Biochemist: The target is charged multivesicular body protein 1a from Schistosoma, possibly just one domain of it.

Target sequence: MFGNRTDKLQDSLIQLRISAKQVMRFSEKAARESEVQKQKLKKALTSGNIECGRIYAENAIRKQKESTNYLRMASRFDAVQSRVQTALTMNQVYFYRHCNFRW

Starting antibody Fv, numbered sequentially along each chain: VH: QVQLVQSGAEVKKPGASVKVSCKASGYTFTDHKMNWVRQAPGQGLEWIGWIFPLSGVTKYNEKFKGRVTMTRDTSISTAYMELSRLRSDDTAVYYCATEEVEEEKGLEYWGQGTLVTVSS VL: DIQMTQSPSSLSASVGDRVTITCKASQNILSYLAWFQQKPGKAPKALIYSASNLQSGVPSRFSGSGSGTDFTLTISSLQPEDFATYYCQQDLFFPYTFGQGTKLEIK

Structural biologist: Every structure and binding effect here is a prediction, and nothing has been measured.

Biochemist: With H: and L: marking the antibody's heavy and light chains, and target residues unprefixed, what does H:p.Asp31Tyr do?

Structural biologist: Predicted affinity is about unchanged. In CDR-H1, H:Asp31 rests against the target's Arg32. Tyrosine keeps that contact and reaches Glu35, but its extra surface brings no clear benefit. The starting design remains the reference for comparison.

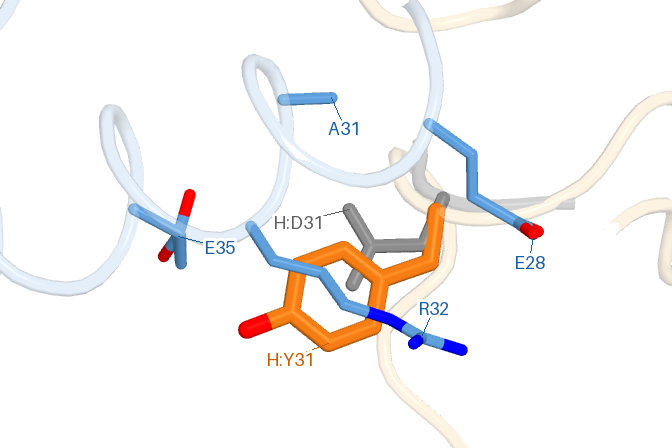
H:p.Asp31Tyr near Arg32 and Glu35, with the old side chain gray, the new one orange and target residues blue, as in the other close-ups. Each close-up shows one of several predicted models, with close polar atoms joined by dashes; the discussion ignores those that don't recur across predictions.

Biochemist: What about L:p.Asn28Phe/L:p.Phe93Leu?

Structural biologist: Predicted affinity falls sharply. In the reference, L:Asn28 in CDR-L1 touches Ile14, while L:Phe93 in CDR-L3 covers Leu13, Ile14 and Arg17. The variant cannot be placed reliably on the target. Both replacements reshape the fit around Ile14, so either could be responsible.

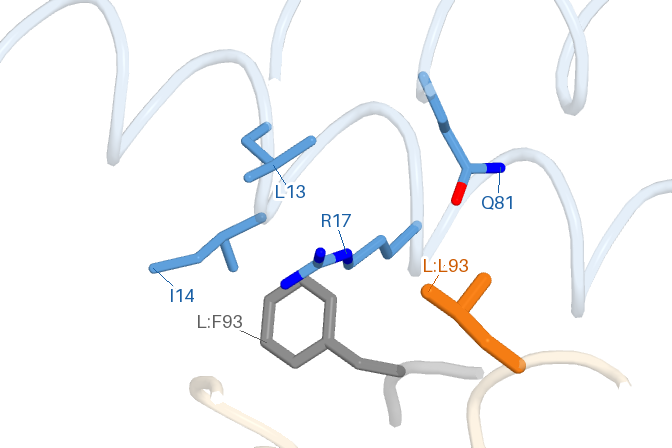
L:p.Phe93Leu with Leu13, Ile14, Arg17 and Gln81.

Biochemist: And L:p.Leu92Arg?

Structural biologist: The predicted effect is strongly negative. L:Leu92 in CDR-L3 lies against Arg17 and hydrogen-bonds to it through the backbone. No dependable binding arrangement emerges with arginine, whose length and charge may both be awkward beside Arg17 and Lys21.

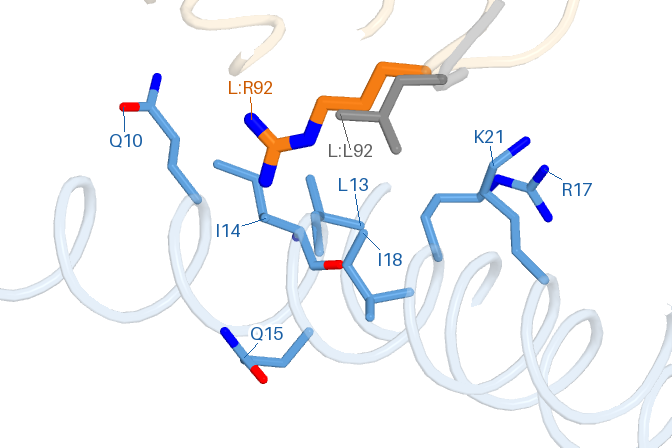
L:p.Leu92Arg overlaid on the reference pose, near Ile14, Arg17, Ile18 and Lys21.

Biochemist: How does H:p.Val101Trp fare in CDR-H3?

Structural biologist: The predicted effect is neutral, so the reference stays. Valine contacts Met24 and Arg25, with a backbone hydrogen bond to Glu28. Tryptophan instead lies farther along the helix, on Glu28, Lys29 and Arg32, apparently trading one patch for a comparable one.

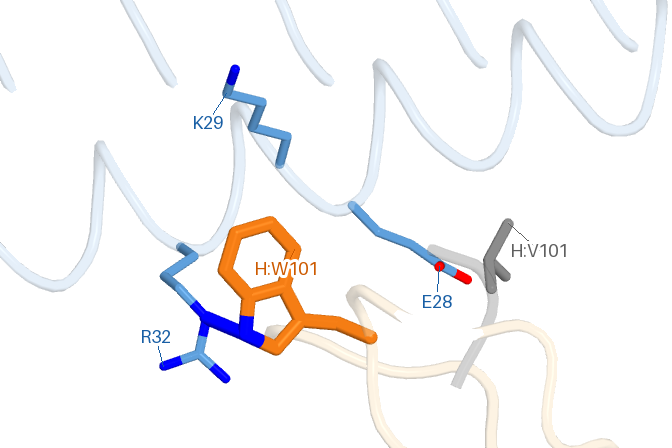
H:p.Val101Trp with Glu28, Lys29 and Arg32, the previous binder overlaid on the new pose.

Biochemist: What happens with L:p.Leu92Tyr?

Structural biologist: Predicted affinity falls steeply, and the variant's position on the target is uncertain. Tyrosine is uncharged, so repulsion cannot explain both results here. Tyrosine and arginine are both larger than leucine, which suggests limited room beside Arg17.

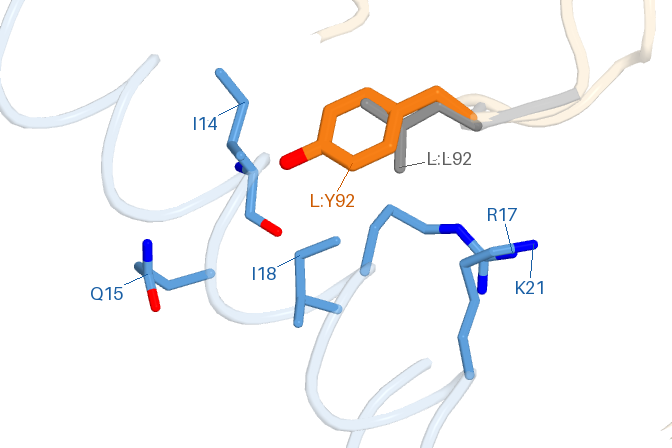
L:p.Leu92Tyr overlaid on the reference pose, near Ile14, Arg17, Ile18 and Lys21.

Biochemist: And H:p.Phe52Glu/H:p.Glu104Trp?

Structural biologist: This has a large negative predicted effect, with no trustworthy pose. H:Phe52 in CDR-H2 normally meets Leu71, and H:Glu104 in CDR-H3 forms a salt bridge with Arg25. The pair puts charge at a hydrophobic contact and removes it from an ion pair. Either could be costly.

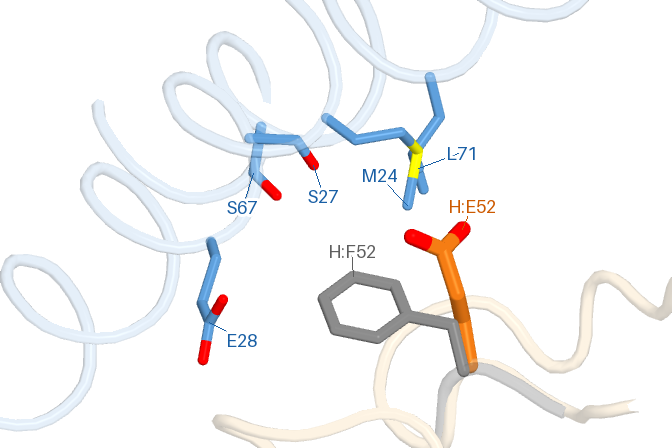
H:p.Phe52Glu overlaid on the reference pose, near Met24, Glu28 and Leu71.

Biochemist: What does H:p.Asp31Gly do?

Structural biologist: Predicted affinity rises, and this variant becomes the reference. Where aspartate leans on Arg32, glycine only grazes Glu28, Ala31 and Arg32. Meanwhile H:Phe52 gains Ala31 and H:Leu54 gains Gln64, although L:Tyr32 loses Ile18. The tyrosine variant makes those same gains without benefit, so they are not the whole explanation. Glycine's small size or flexibility may help the loop settle.

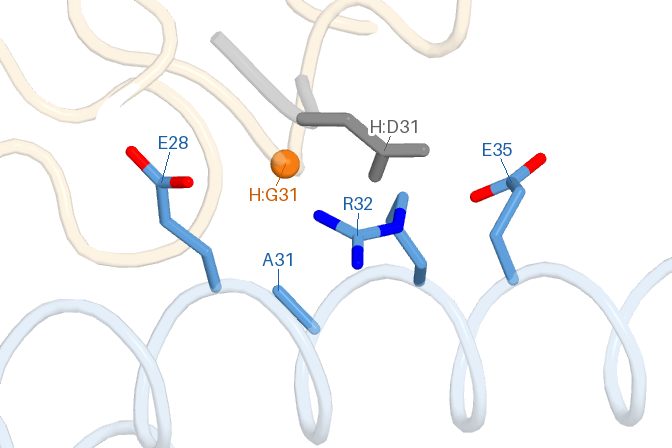
H:p.Asp31Gly with Glu28, Ala31, Arg32 and Glu35.

Biochemist: How about H:p.Lys59Gln/H:p.Glu102Lys?

Structural biologist: The predicted effect is negative. At H:59 in CDR-H2, either side chain only brushes Asp78. In CDR-H3, H:Glu102 has a salt bridge to Arg32 and a backbone hydrogen bond to Glu28. Lysine loses both and brings positive charge near Arg32. That reversal is the likelier cause, though it is not isolated.

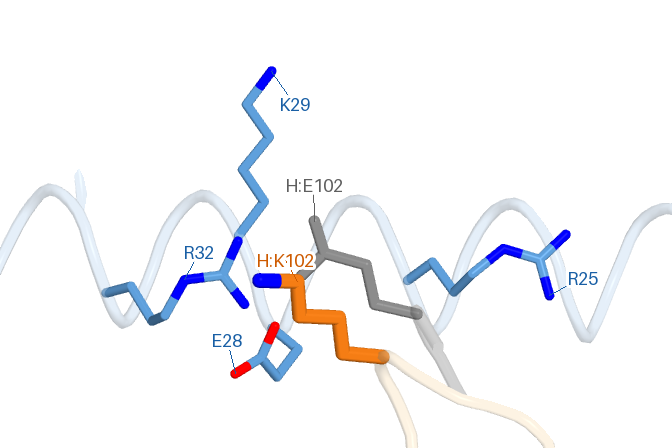
H:p.Glu102Lys with Arg25, Glu28, Lys29 and Arg32.

Biochemist: What follows from H:p.Leu54Ala?

Structural biologist: Predicted affinity falls. This CDR-H2 leucine sits against Ala31 and Gln64, which alanine scarcely reaches. Contacts from H:Val101 to Met24 and L:Leu30 to Ile18 also disappear. In this reference, leucine's reach seems to help seat the antibody.

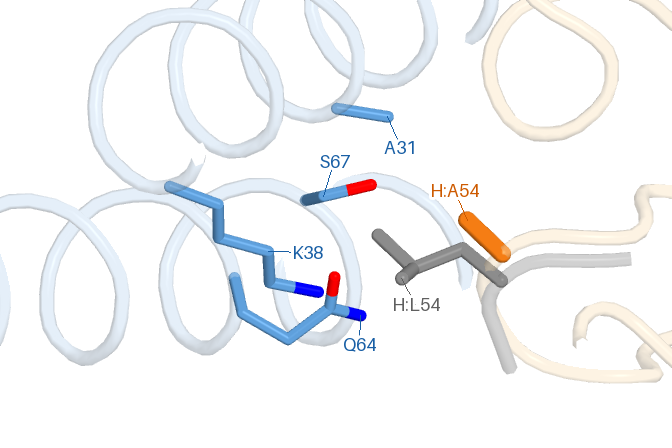
H:p.Leu54Ala with Ala31, Lys38, Gln64 and Ser67.

Biochemist: And H:p.Lys33Arg, in CDR-H1?

Structural biologist: The predicted effect is negative. Both side chains are positive and both touch Met24, but H:Glu102 loses its backbone hydrogen bond to Glu28 and L:Phe94 leaves Asp78. The broader guanidinium group may disturb neighboring loops.

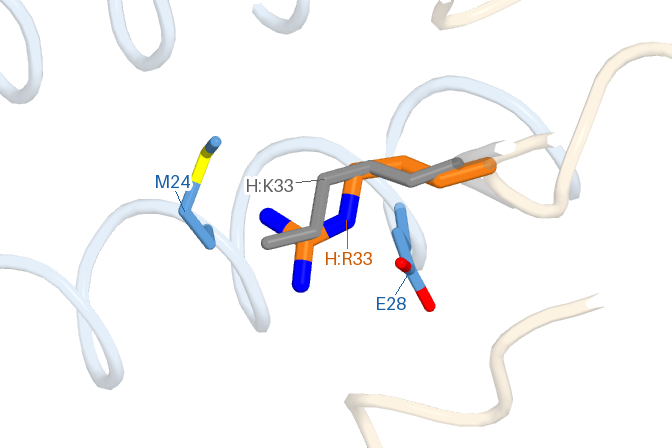
H:p.Lys33Arg with Met24 and Glu28.

Biochemist: What about L:p.Leu30Phe, in CDR-L1?

Structural biologist: Predicted affinity falls a long way. Phenylalanine contacts Ile14 and Ile18 just as leucine does, so the local contacts don't explain it. Farther off, H:Phe52 loses Ala31 and Leu71, and H:Lys33 swaps Met24 for a salt bridge with Glu28. Perhaps the larger ring shifts the whole antibody.

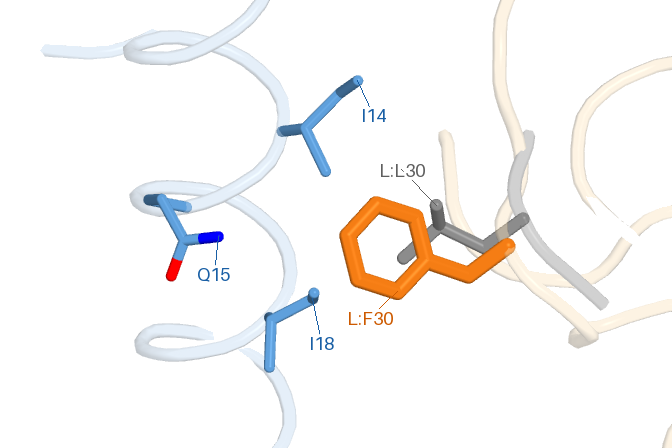
L:p.Leu30Phe with Ile14, Gln15 and Ile18.

Biochemist: What does H:p.Val101Thr/L:p.Phe94Tyr give?

Structural biologist: A positive predicted effect, making this the new reference. H:Val101 touches Met24 and Glu28 and hydrogen-bonds through its backbone to Arg25 and Glu28. Threonine, similar in size, rests on Arg25 and offers Glu28 a side-chain hydrogen bond. In CDR-L3, L:Tyr94 keeps phenylalanine's contact with Arg17 but leaves Asp78. H:Gly31 also gains a backbone hydrogen bond to Arg32. Hydroxyl groups plausibly suit these charged surroundings, but neither replacement can be credited alone.

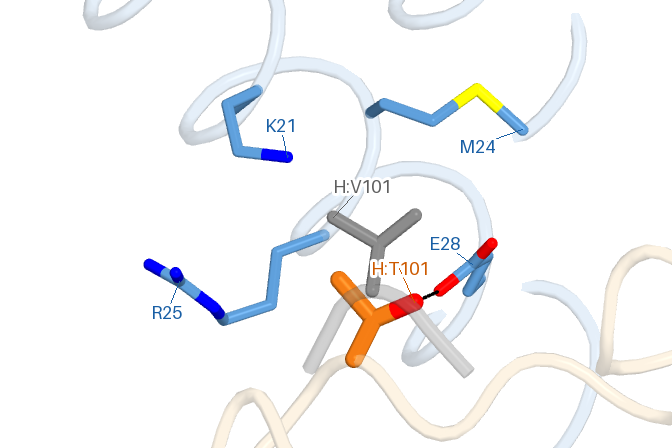
H:p.Val101Thr with Lys21, Met24, Arg25 and Glu28.

Biochemist: On that background, how does H:p.Leu54Ala/L:p.Asn53Lys do?

Structural biologist: Predicted affinity holds about level. Alanine again largely withdraws from Ala31 and Gln64, and L:53 in CDR-L2 has no lasting target contact as either residue. H:Lys33 gains a salt bridge to Glu28, which might compensate. The cost of shortening H:Leu54 seems to depend on context.

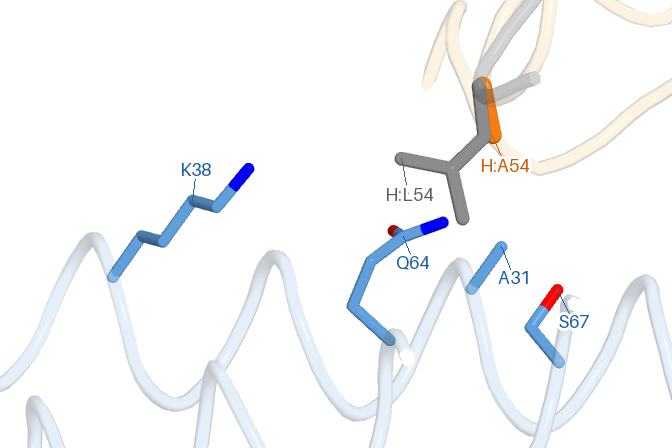
H:p.Leu54Ala with Ala31, Lys38, Gln64 and Ser67.

Biochemist: And L:p.Asn53Lys alone?

Structural biologist: The predicted effect is neutral, and the reference is kept. H:Thr101 slips off Arg25, but neither asparagine nor lysine at L:53 engages the target steadily, so the added charge appears to matter little.

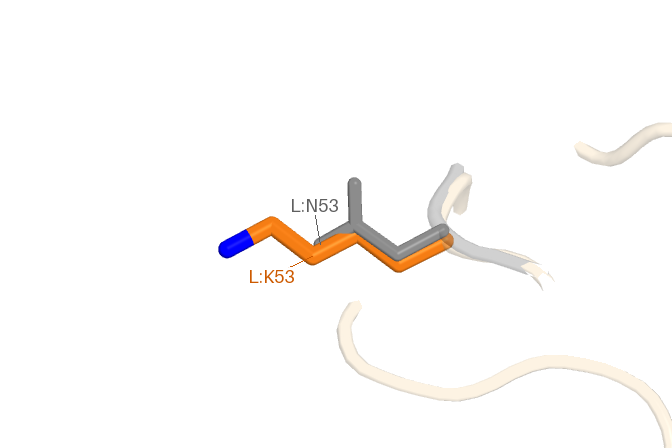
L:p.Asn53Lys, with no target residue near enough to draw.

Biochemist: What about H:p.Leu54Ala/H:p.Glu100Asp?

Structural biologist: Predicted affinity falls. The contacts with Ala31 and Gln64 fade again. In CDR-H3, H:Glu100 makes no consistent contact, whereas aspartate puts its negative charge near Glu28. Lost packing and repulsion could both contribute, despite a new hydrogen bond from H:His32 to Arg32.

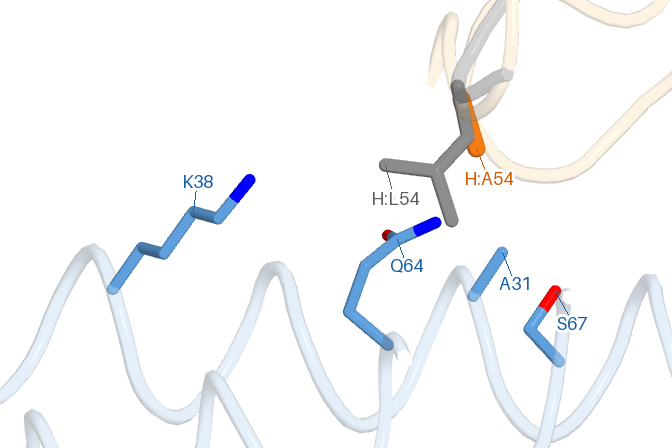
H:p.Leu54Ala with Ala31, Lys38, Gln64 and Ser67.

Biochemist: How does H:p.Phe52Tyr/L:p.Asn28Asp turn out?

Structural biologist: The predicted effect is strongly negative. H:Phe52 covers Met24, Glu28 and Ala31. Tyrosine trades Ala31 for Leu71 and adds hydrogen bonds to Ser27, Ser67 and the backbone of Ser27 and Glu28. However, L:Asp28 loosens asparagine's contact with Ile14, H:Glu104 loses its salt bridge to Arg25, and H:His32 leaves Arg32. Whichever replacement is responsible, extra hydrogen bonds do not ensure a better design.

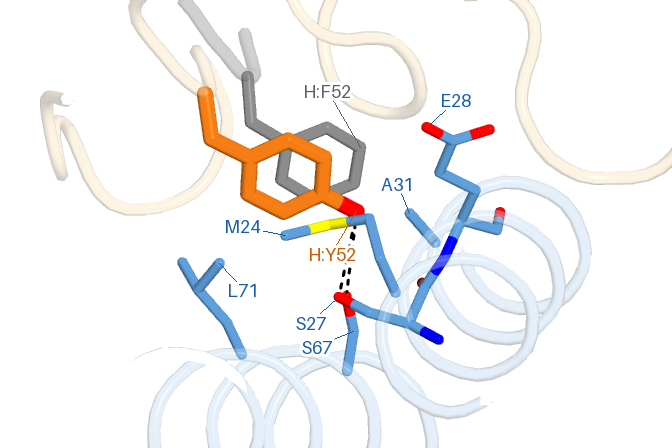
H:p.Phe52Tyr with Met24, Ser27, Glu28, Ala31, Ser67 and Leu71.

Biochemist: And H:p.Gly31Arg/L:p.Tyr94Asp?

Structural biologist: Predicted affinity falls. H:Arg31 lies against Arg32 without glycine's backbone hydrogen bond, and H:Thr28 and H:His32 both lose that target arginine. L:Asp94 exchanges ring packing on Arg17 for a salt bridge, but also approaches the acidic Asp78. Crowding at one site or repulsion at the other could outweigh the new ion pair.

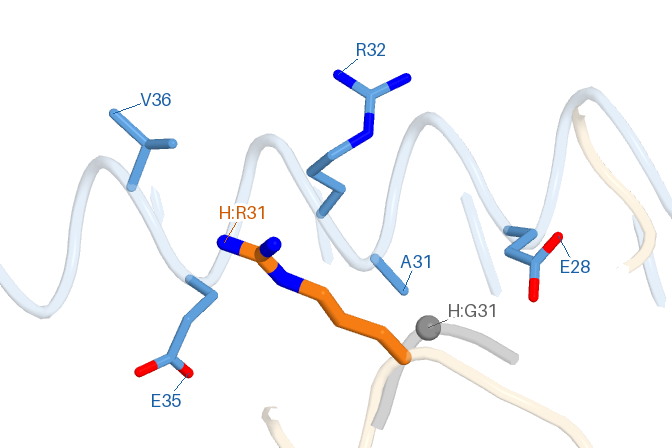
H:p.Gly31Arg with Glu28, Ala31, Arg32 and Glu35.

Biochemist: What does H:p.His32Gln/L:p.Tyr32Trp do?

Structural biologist: Predicted affinity is essentially unchanged, so the reference stands. Glutamine gives up histidine's contact with Arg32, while in CDR-L1 tryptophan lies along Lys21 as tyrosine does. Both replacements may be tolerated, or their effects may cancel.

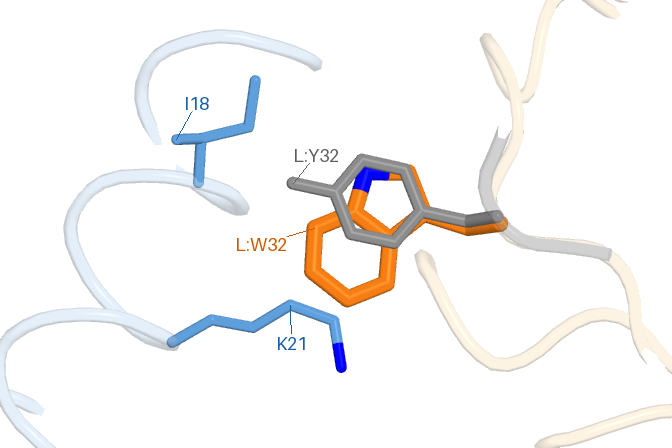
L:p.Tyr32Trp with Ile18 and Lys21.

Biochemist: Which design is best overall?

Structural biologist: The one carrying H:p.Asp31Gly/H:p.Val101Thr/L:p.Phe94Tyr. Its predicted affinity is far above the starting design's, though confidence in the modelled interface is only moderate.

Its sequence: VH: QVQLVQSGAEVKKPGASVKVSCKASGYTFTGHKMNWVRQAPGQGLEWIGWIFPLSGVTKYNEKFKGRVTMTRDTSISTAYMELSRLRSDDTAVYYCATEETEEEKGLEYWGQGTLVTVSS VL: DIQMTQSPSSLSASVGDRVTITCKASQNILSYLAWFQQKPGKAPKALIYSASNLQSGVPSRFSGSGSGTDFTLTISSLQPEDFATYYCQQDLFYPYTFGQGTKLEIK

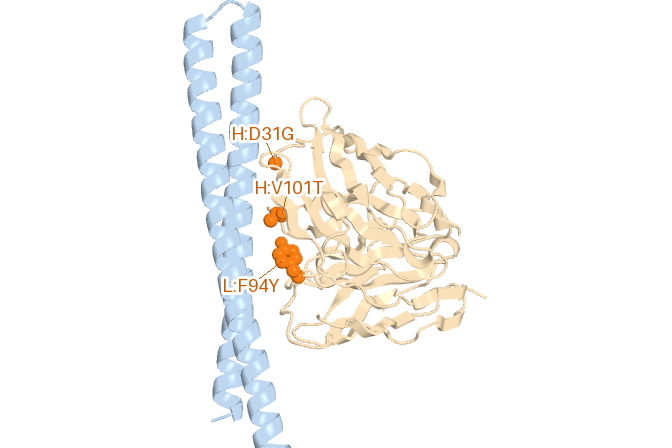
The final complex, with the target pale blue, the antibody pale orange and side chains differing from the start as orange spheres.

Biochemist: So what does this target want from a binder?

Structural biologist: The predictions favor closely fitted side chains along its helices. The light chain covers Leu13, Ile14, Arg17 and Lys21, with leucines at L:30 and L:92, asparagine at L:28, and aromatic rings at L:32, L:93 and L:94. The backbones of L:Asp91 and L:Leu92 hydrogen-bond to Lys21 and Arg17.

On the heavy chain, they favor glutamates at H:102 and H:104 to pair with Arg32 and Arg25, glycine at H:31, and lysine at H:33 against Met24. Nonpolar H:Phe52, H:Leu54 and H:Val57 cover the stretch from Met24 and Ala31 across to Gln64 and Leu71. Threonine at H:101, bonding to Glu28, is favored together with L:Tyr94.

The clearest thing to avoid is extra bulk at L:30 or L:92. Paired replacements also caution against removing the CDR-H3 salt bridges, placing like charges near Arg32, Glu28 or Asp78, and altering H:Phe52 or the residues around Ile14.